The target is a DUF4154 domain-containing protein from Azospirillaceae. The site, formed by helices, strands and loops, offers a nanobody a largely hydrophobic patch bordered by lysines.

Target sequence: MKMTMGIALAAMVGLTGSPALADMTAKDVQVIAKTLGFTVPPLTGAVKVAVVFDPASPASQKDADDLKGILGSGLAVGAATLSPVLVPIAQLDAGLNGTGLVLVTSGLSAQQERVFAAAKAKKLISVSPDAACVRSGHCVMGIKSEPKVEIVINKSAADASSVSFAPAFRMMISEI

Starting nanobody: EVQLVESGGGLVQAGGSLRLSCVASGITDGLNRAAWYRQPPGNERDWVATIRNERLLYADSVKGRFTVSRDNAKNTLYLQMNSLEPEDTATYYCWDFLADIWGQGTLVTVSS

This is the structural model for those sequences.
């Protein structure tokens, strides 16, 4: 009789790193892209997407690489085409120049406030699947597409970032 | 490809009731985040009600008279409209947020 079951569970669980909870998926990206059509004014045309990550965190690096793959050379959604720009956290301020959207990868929980300050200064929407980011006001938008789509906007963070949304969108989301 | 088809509109006398249906096809998780809108003749499209996962939201003008429900097995969103008034005369549209599509609409005429 043994704790073999507990050890096996730990070994199997240790690899998950909660990728479905912290990492951004292709479905998350599709939902995010839909929200860009509802900003005031809507984001259209070629939009560079800043994928902010920490190279010192393997989980963050992997999330950024996966997002680069999902976005490819340009993901067309609605009137916009989204193209990735990988932004290491050390190059944050210059790396956001010319971008229209900030995706906050996993592994940045200690850095979310810094990323928010930089995004806010450039009037950029900051988005994370990490609910703590949006609840603490360090992201404008929290998005999780599984098991069901949840979209949360932090009103104070949006206002500070000079980001507004159409009324029809606000009825489809949770505002905190 | 997602398609929305509204039905159930028609002519009804004031005080009457109608039930509208919006059938989604093309995806299995449609109508989890959806809304009913209406466009009175010569006017802009007005929000009527929203379903957001399990949460139901209603415009003040229809609260207590209109009820939204969903049958997931049929991929169908319903709008039960009771105590209809002439001011409820409009073309009613269903909108799905994720697909960003509208149905063709179903006309409701409430006579006095």

Each chain is numbered sequentially, without an antibody numbering scheme. All structures and outcomes here are computed, and none has been tested experimentally.

Binder Arg52 in CDR2 hydrogen-bonds to the backbone of target Met171 and Ile173 and lies against Met172 and Ile173. Trp95 in CDR3 rests on target Phe38 and Met172. Does R52V/W95Y compromise recognition of the target?

Prediction: Yes, recognition is compromised, and no reliable pose emerges. Valine cannot form side-chain hydrogen bonds and tyrosine offers a smaller ring, so either could be responsible.

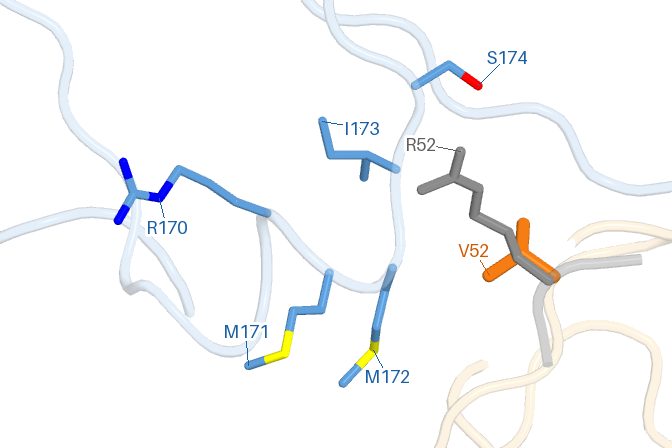
R52V beside target Arg170 to Ser174, with the old side chain gray, the new one orange and target residues blue. These views use one predicted model apiece and draw its polar contacts as dashes; some don't hold up in repeat predictions, and the text doesn't count them.

Binder Ala34 in CDR1 grazes target Met172, while Thr50 and Arg52 in CDR2 press against it. Rank A34L/T50H/R52Y against the current lead, still the starting design: which binds more strongly?

Prediction: The current lead does. The variant cannot be placed with confidence. Crowding around Met172 or the loss of arginine's hydrogen bonds could explain this.

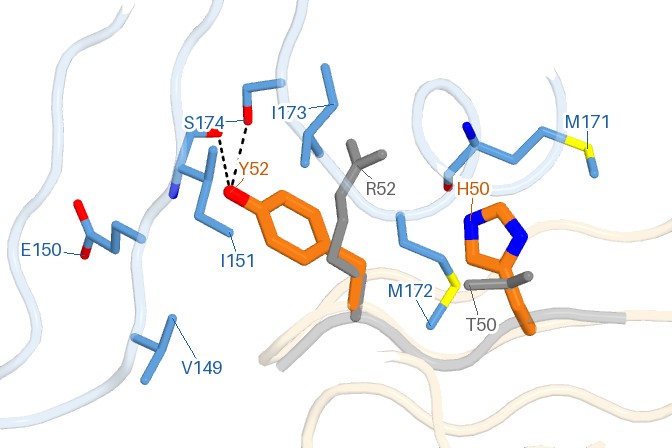
R52Y and T50H near target Val149 to Ile151 and Met171 to Ser174.

Binder Asp29 in CDR1 forms a salt bridge with target Lys27, while Arg52 and Trp95 both contact Met172. Gain, loss or no change from D29W/R52Y/W95L?

Prediction: A large loss, with no dependable pose. A charge pair, a hydrogen-bond donor and a broad ring disappear together, so their costs cannot be separated.

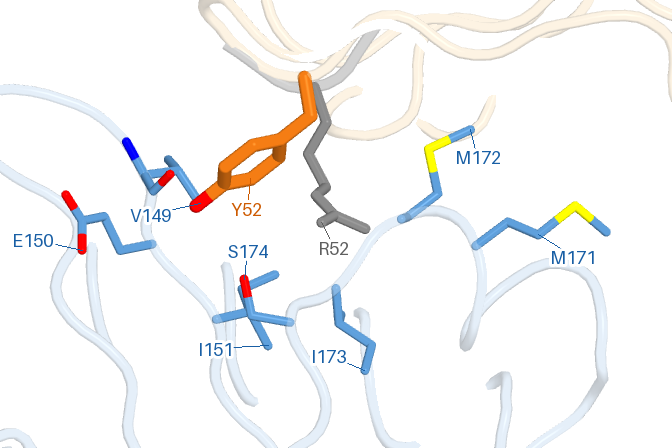
R52Y laid onto the earlier design's pose, near target Val149 to Ile151 and Met171 to Ser174.

Binder Glu54 in CDR2 forms a salt bridge with target Lys148. Is the E54A variant a stronger or weaker binder than the current lead?

Prediction: Neither, about on par. Alanine makes no lasting contact, so the bridge seems dispensable, perhaps because water competes for both charges. The lead keeps Glu54.

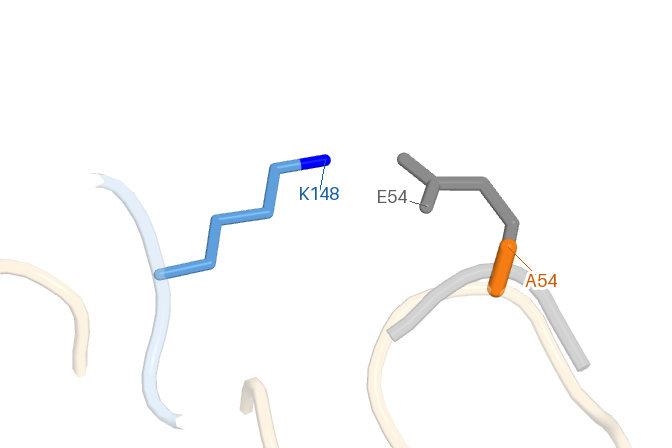
E54A beside target Lys148.

Binder Arg55 in CDR2 has no stable target contact, and Asp100 in CDR3 only brushes target Lys34 and Phe38. Does R55E/D100N compromise recognition?

Prediction: No, recognition improves, and this design becomes the current lead. Asn100 settles against Phe38 and Trp95 reaches target Ala168, while binder Arg33 and Arg52 lose packing against Met172 and Ile173, respectively. Glu55 stays out of contact, though its negative charge may suit a lysine-bordered site.

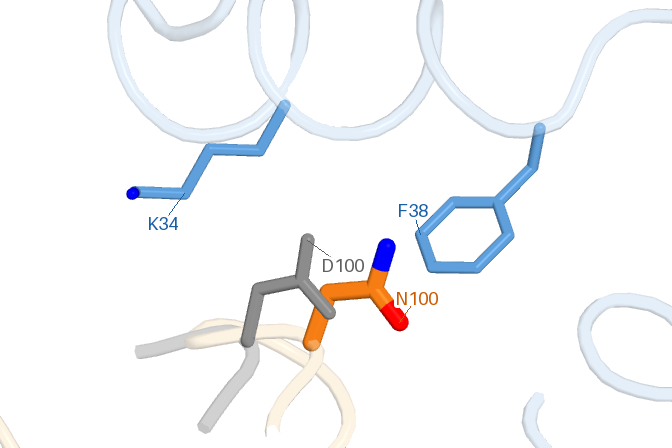
D100N beside target Lys34 and Phe38.

In CDR2, binder Arg52 bonds to the target's Ile173 backbone and Leu57 skims Met171. Phe97 in CDR3 nestles among target Phe38, Ile151, Phe169 and Met172. Which binds more strongly, R52S/L57Y/F97L or the current lead?

Prediction: The current lead, by a wide margin. The variant finds no convincing pose. Serine may fall short of the backbone, and leucine may underfill the hydrophobic cluster.

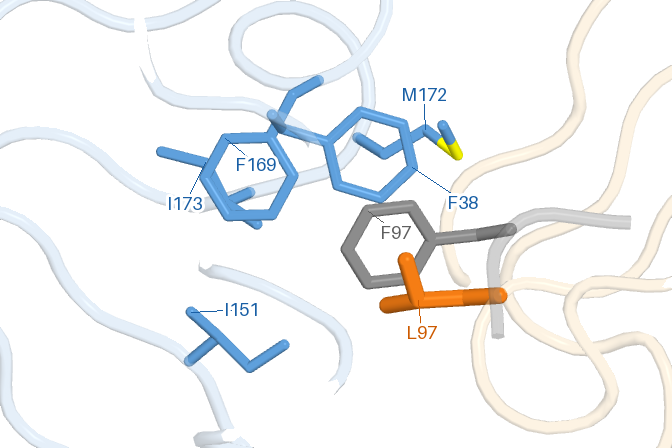
F97L among target Phe38, Ile151, Phe169, Met172 and Ile173.

Binder Arg33 in CDR1 touches target Val149 and hydrogen-bonds to the backbone of Val149 and Met172. Ala34 grazes Met172, and Glu55 makes no steady contact. Gain, loss or no change from R33K/A34T/E55D?

Prediction: Gain, and all three mutations enter the lead. Lys33 lies against Val149 and Met172, keeping only the Met172 hydrogen bond, and binder Asn32 now meets target Lys148. Thr34 and Asp55 add no contacts, and the source of the gain is unclear.

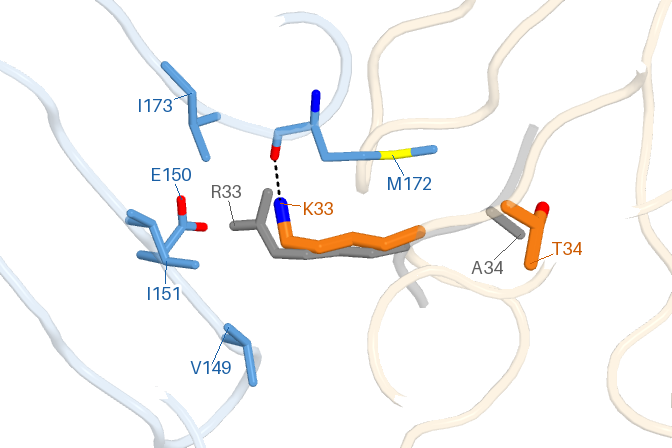
R33K and A34T near target Val149 to Ile151, Met172 and Ile173.

Binder Trp95 spans target Phe38, Ala168 and Met172. Is W95I stronger or weaker than the current lead?

Prediction: Much weaker, with no credible pose. Isoleucine is hydrophobic too, but probably cannot cover the surface that tryptophan's flat double ring does.

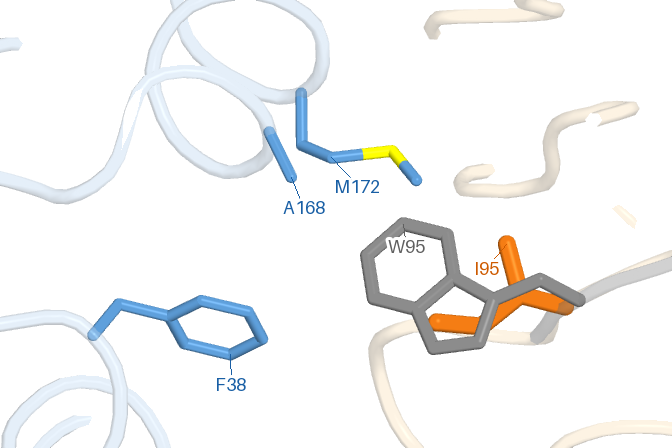
W95I beside target Phe38, Ala168 and Met172.

Binder Asn32 in CDR1 leans on target Lys148. Does N32L compromise recognition?

Prediction: Yes, recognition suffers. Leucine still touches Lys148, and binder Arg70 is no longer close to that like charge, so the contacts do not explain the loss. A polar residue may simply suit this charged edge better.

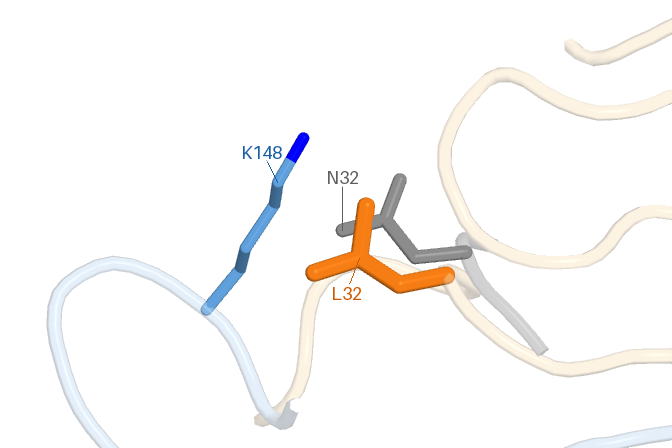
N32L beside target Lys148.

Binder Lys33 contacts target Val149 and Met172 and bonds to the Met172 backbone, while Thr34 just reaches Met172. Rank K33Y/T34A against the current lead: which binds more strongly?

Prediction: The current lead does. Tyr33 touches both residues but bonds to the Val149 backbone instead, Ala34 still grazes Met172, and Asn32 leaves Lys148. Tyrosine's bulk or the loss of threonine could be at fault.

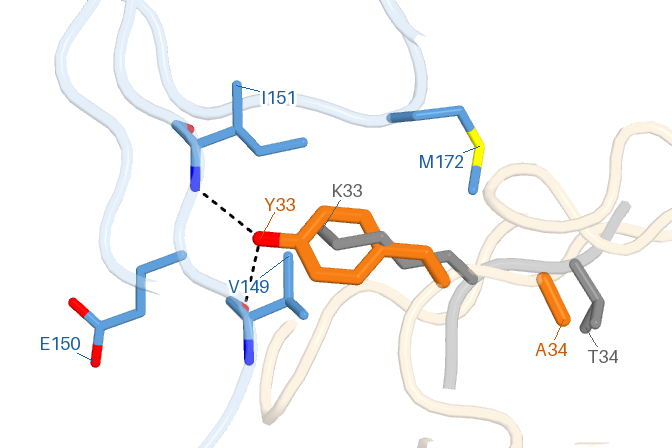
K33Y and T34A near target Val149 to Ile151 and Met172.

Binder Asn100 rests against target Phe38. Gain, loss or no change from N100D?

Prediction: No real change, and Asn100 stays. Aspartate keeps the contact, and the backbone of binder Leu98 gains a hydrogen bond to target Lys34. This reversal suggests that R55E mattered more than D100N earlier, although the background now differs.

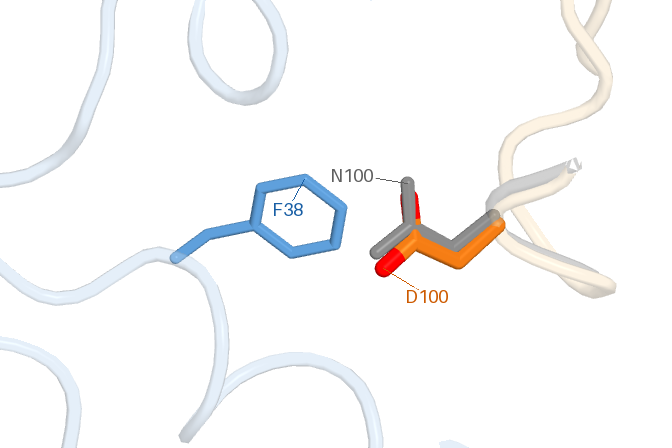
N100D beside target Phe38.

Binder Leu98 in CDR3 touches target Val149. Is L98M stronger or weaker than the current lead?

Prediction: Neither, about level, so Leu98 remains. Methionine keeps Val149, reaches target Val31 and Lys34, and bonds to Lys34 through its backbone. The cost of ordering a flexible side chain may offset the added contacts.

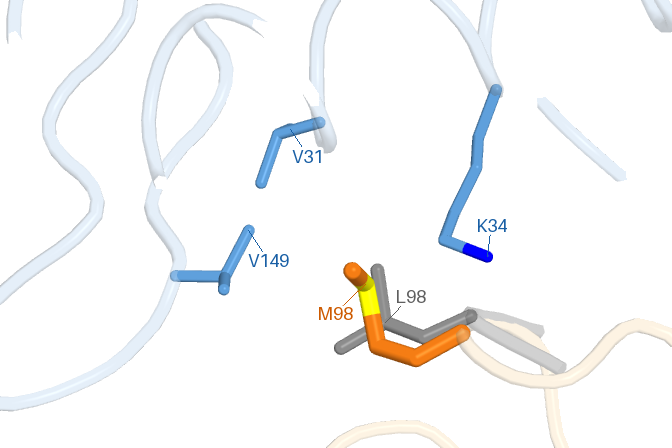
L98M beside target Val31, Lys34 and Val149.

Binder Lys33 contacts target Val149 and Met172, Phe97 fills the cluster around Ile151 and Phe169, and Leu98 touches Val149. Does K33L/F97V/L98Y compromise recognition?

Prediction: Yes, and the pose shifts. Leu33 meets Val149, Ile151 and Met172 without a hydrogen bond. Val97 leaves the cluster for target Val31, Tyr98 lies on Gln30 and Val31, and Arg52 loses Met172. Removing the phenylalanine ring is a plausible cause, but is not tested alone.

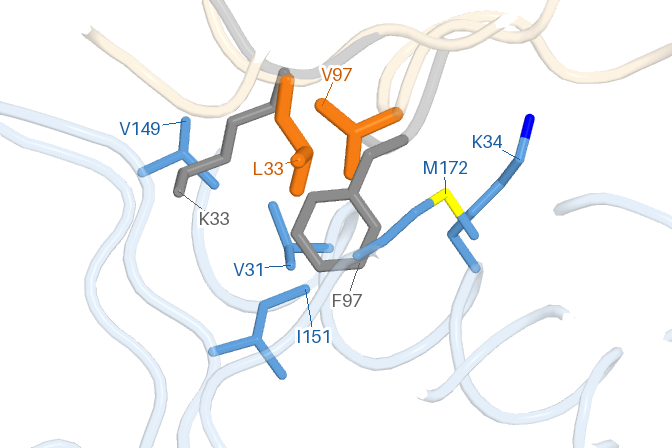
F97V and K33L, with the old binder laid onto the new pose, near target Val31, Lys34, Val149, Ile151 and Met172.

Binder Lys33 lies across target Val149 and Met172, bonding to the latter's backbone. Which binds more strongly, K33R or the current lead?

Prediction: Neither; they look equivalent, and the lead is unchanged. Arginine bonds to both backbones and touches Val149 and Ile151, while Asn32 loses Lys148. The earlier gain from R33K/A34T/E55D therefore probably owed more to its other two mutations.

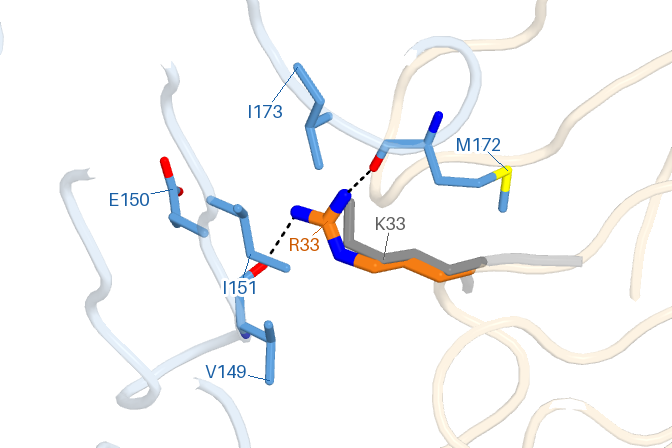
K33R near target Val149 to Ile151, Met172 and Ile173.

The lead still has Lys33, with its hydrogen bond to target Met172 and its contact with Val149. Gain, loss or no change from K33H?

Prediction: Gain, and His33 joins the lead. It touches Val149 and Met172 and bonds to the Val149 backbone, while Asn32 loses Lys148. Tyr33 made the same contacts, so these alone do not explain the gain. A compact, mostly neutral ring may fit better.

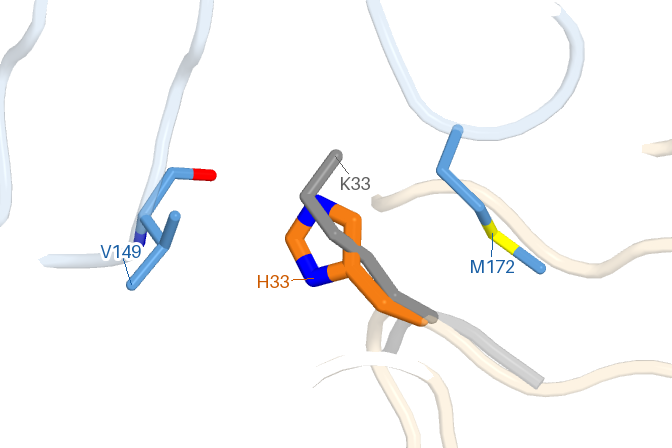
K33H beside target Val149 and Met172.

Binder Arg52 lies along target Met172 and Ile173 and bonds to the Ile173 backbone. Is R52M stronger or weaker than the current lead?

Prediction: Far weaker, with no trustworthy pose. Methionine is long and flexible but lacks arginine's charged, hydrogen-bonding tip, which therefore appears to matter.

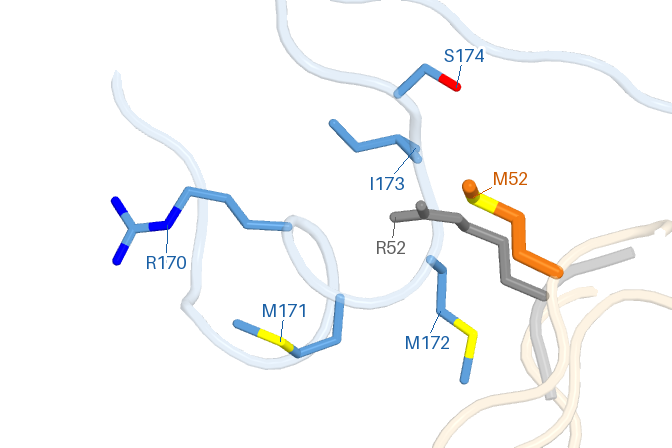
R52M beside target Arg170 to Ser174.

Next to Arg52 and its bond to target Ile173, binder Asn53 touches Lys148 and hydrogen-bonds to the Val149 backbone. Does R52M/N53D compromise recognition?

Prediction: Yes, severely, and the pose is again unresolved. Aspartate could in principle pair with Lys148, but it does not rescue R52M, and its own effect remains unknown.

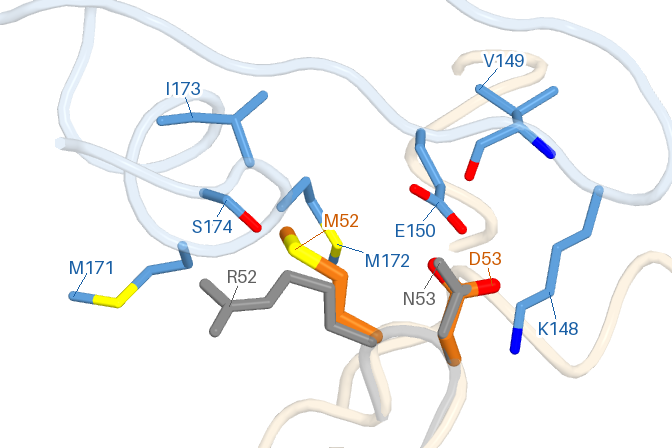
R52M and N53D laid onto the earlier design's pose, near target Lys148 to Glu150 and Met171 to Ser174.

The best design overall carries R33H/A34T/R55D/D100N. It is predicted to bind far better than the starting nanobody, with moderate confidence in the modelled interface.

Final nanobody: EVQLVESGGGLVQAGGSLRLSCVASGITDGLNHTAWYRQPPGNERDWVATIRNEDLLYADSVKGRFTVSRDNAKNTLYLQMNSLEPEDTATYYCWDFLANIWGQGTLVTVSS

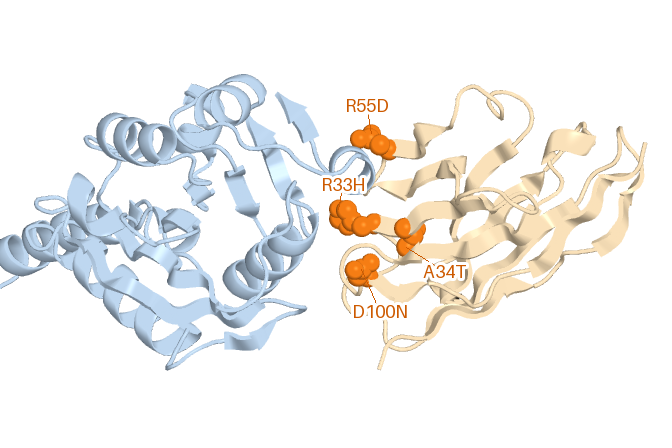
The final complex, with the target pale blue, the binder pale orange and side chains that differ from the start as orange spheres.

The predictions favor a binder that surrounds target Met172 and hydrogen-bonds to the nearby backbone. The clearest needs are arginine at binder position 52, reaching target Ile173, and tryptophan at 95, covering Phe38, Ala168 and Met172. Phe97 in the hydrophobic cluster also looks worth keeping, though it is only ever changed alongside other residues. At 33, histidine is preferred to lysine or arginine. Binder Trp47, Thr50 and Asn53 add contacts with target Met171, Met172 and Val149, respectively.

Less directly, the predictions favor threonine at binder position 34 and an acidic residue at 55, and they tolerate alanine at 54, methionine at 98 and aspartate at 100. They argue against replacing Arg52, shrinking the aromatic side chains at 95 and 97, or putting leucine at 32 beside target Lys148.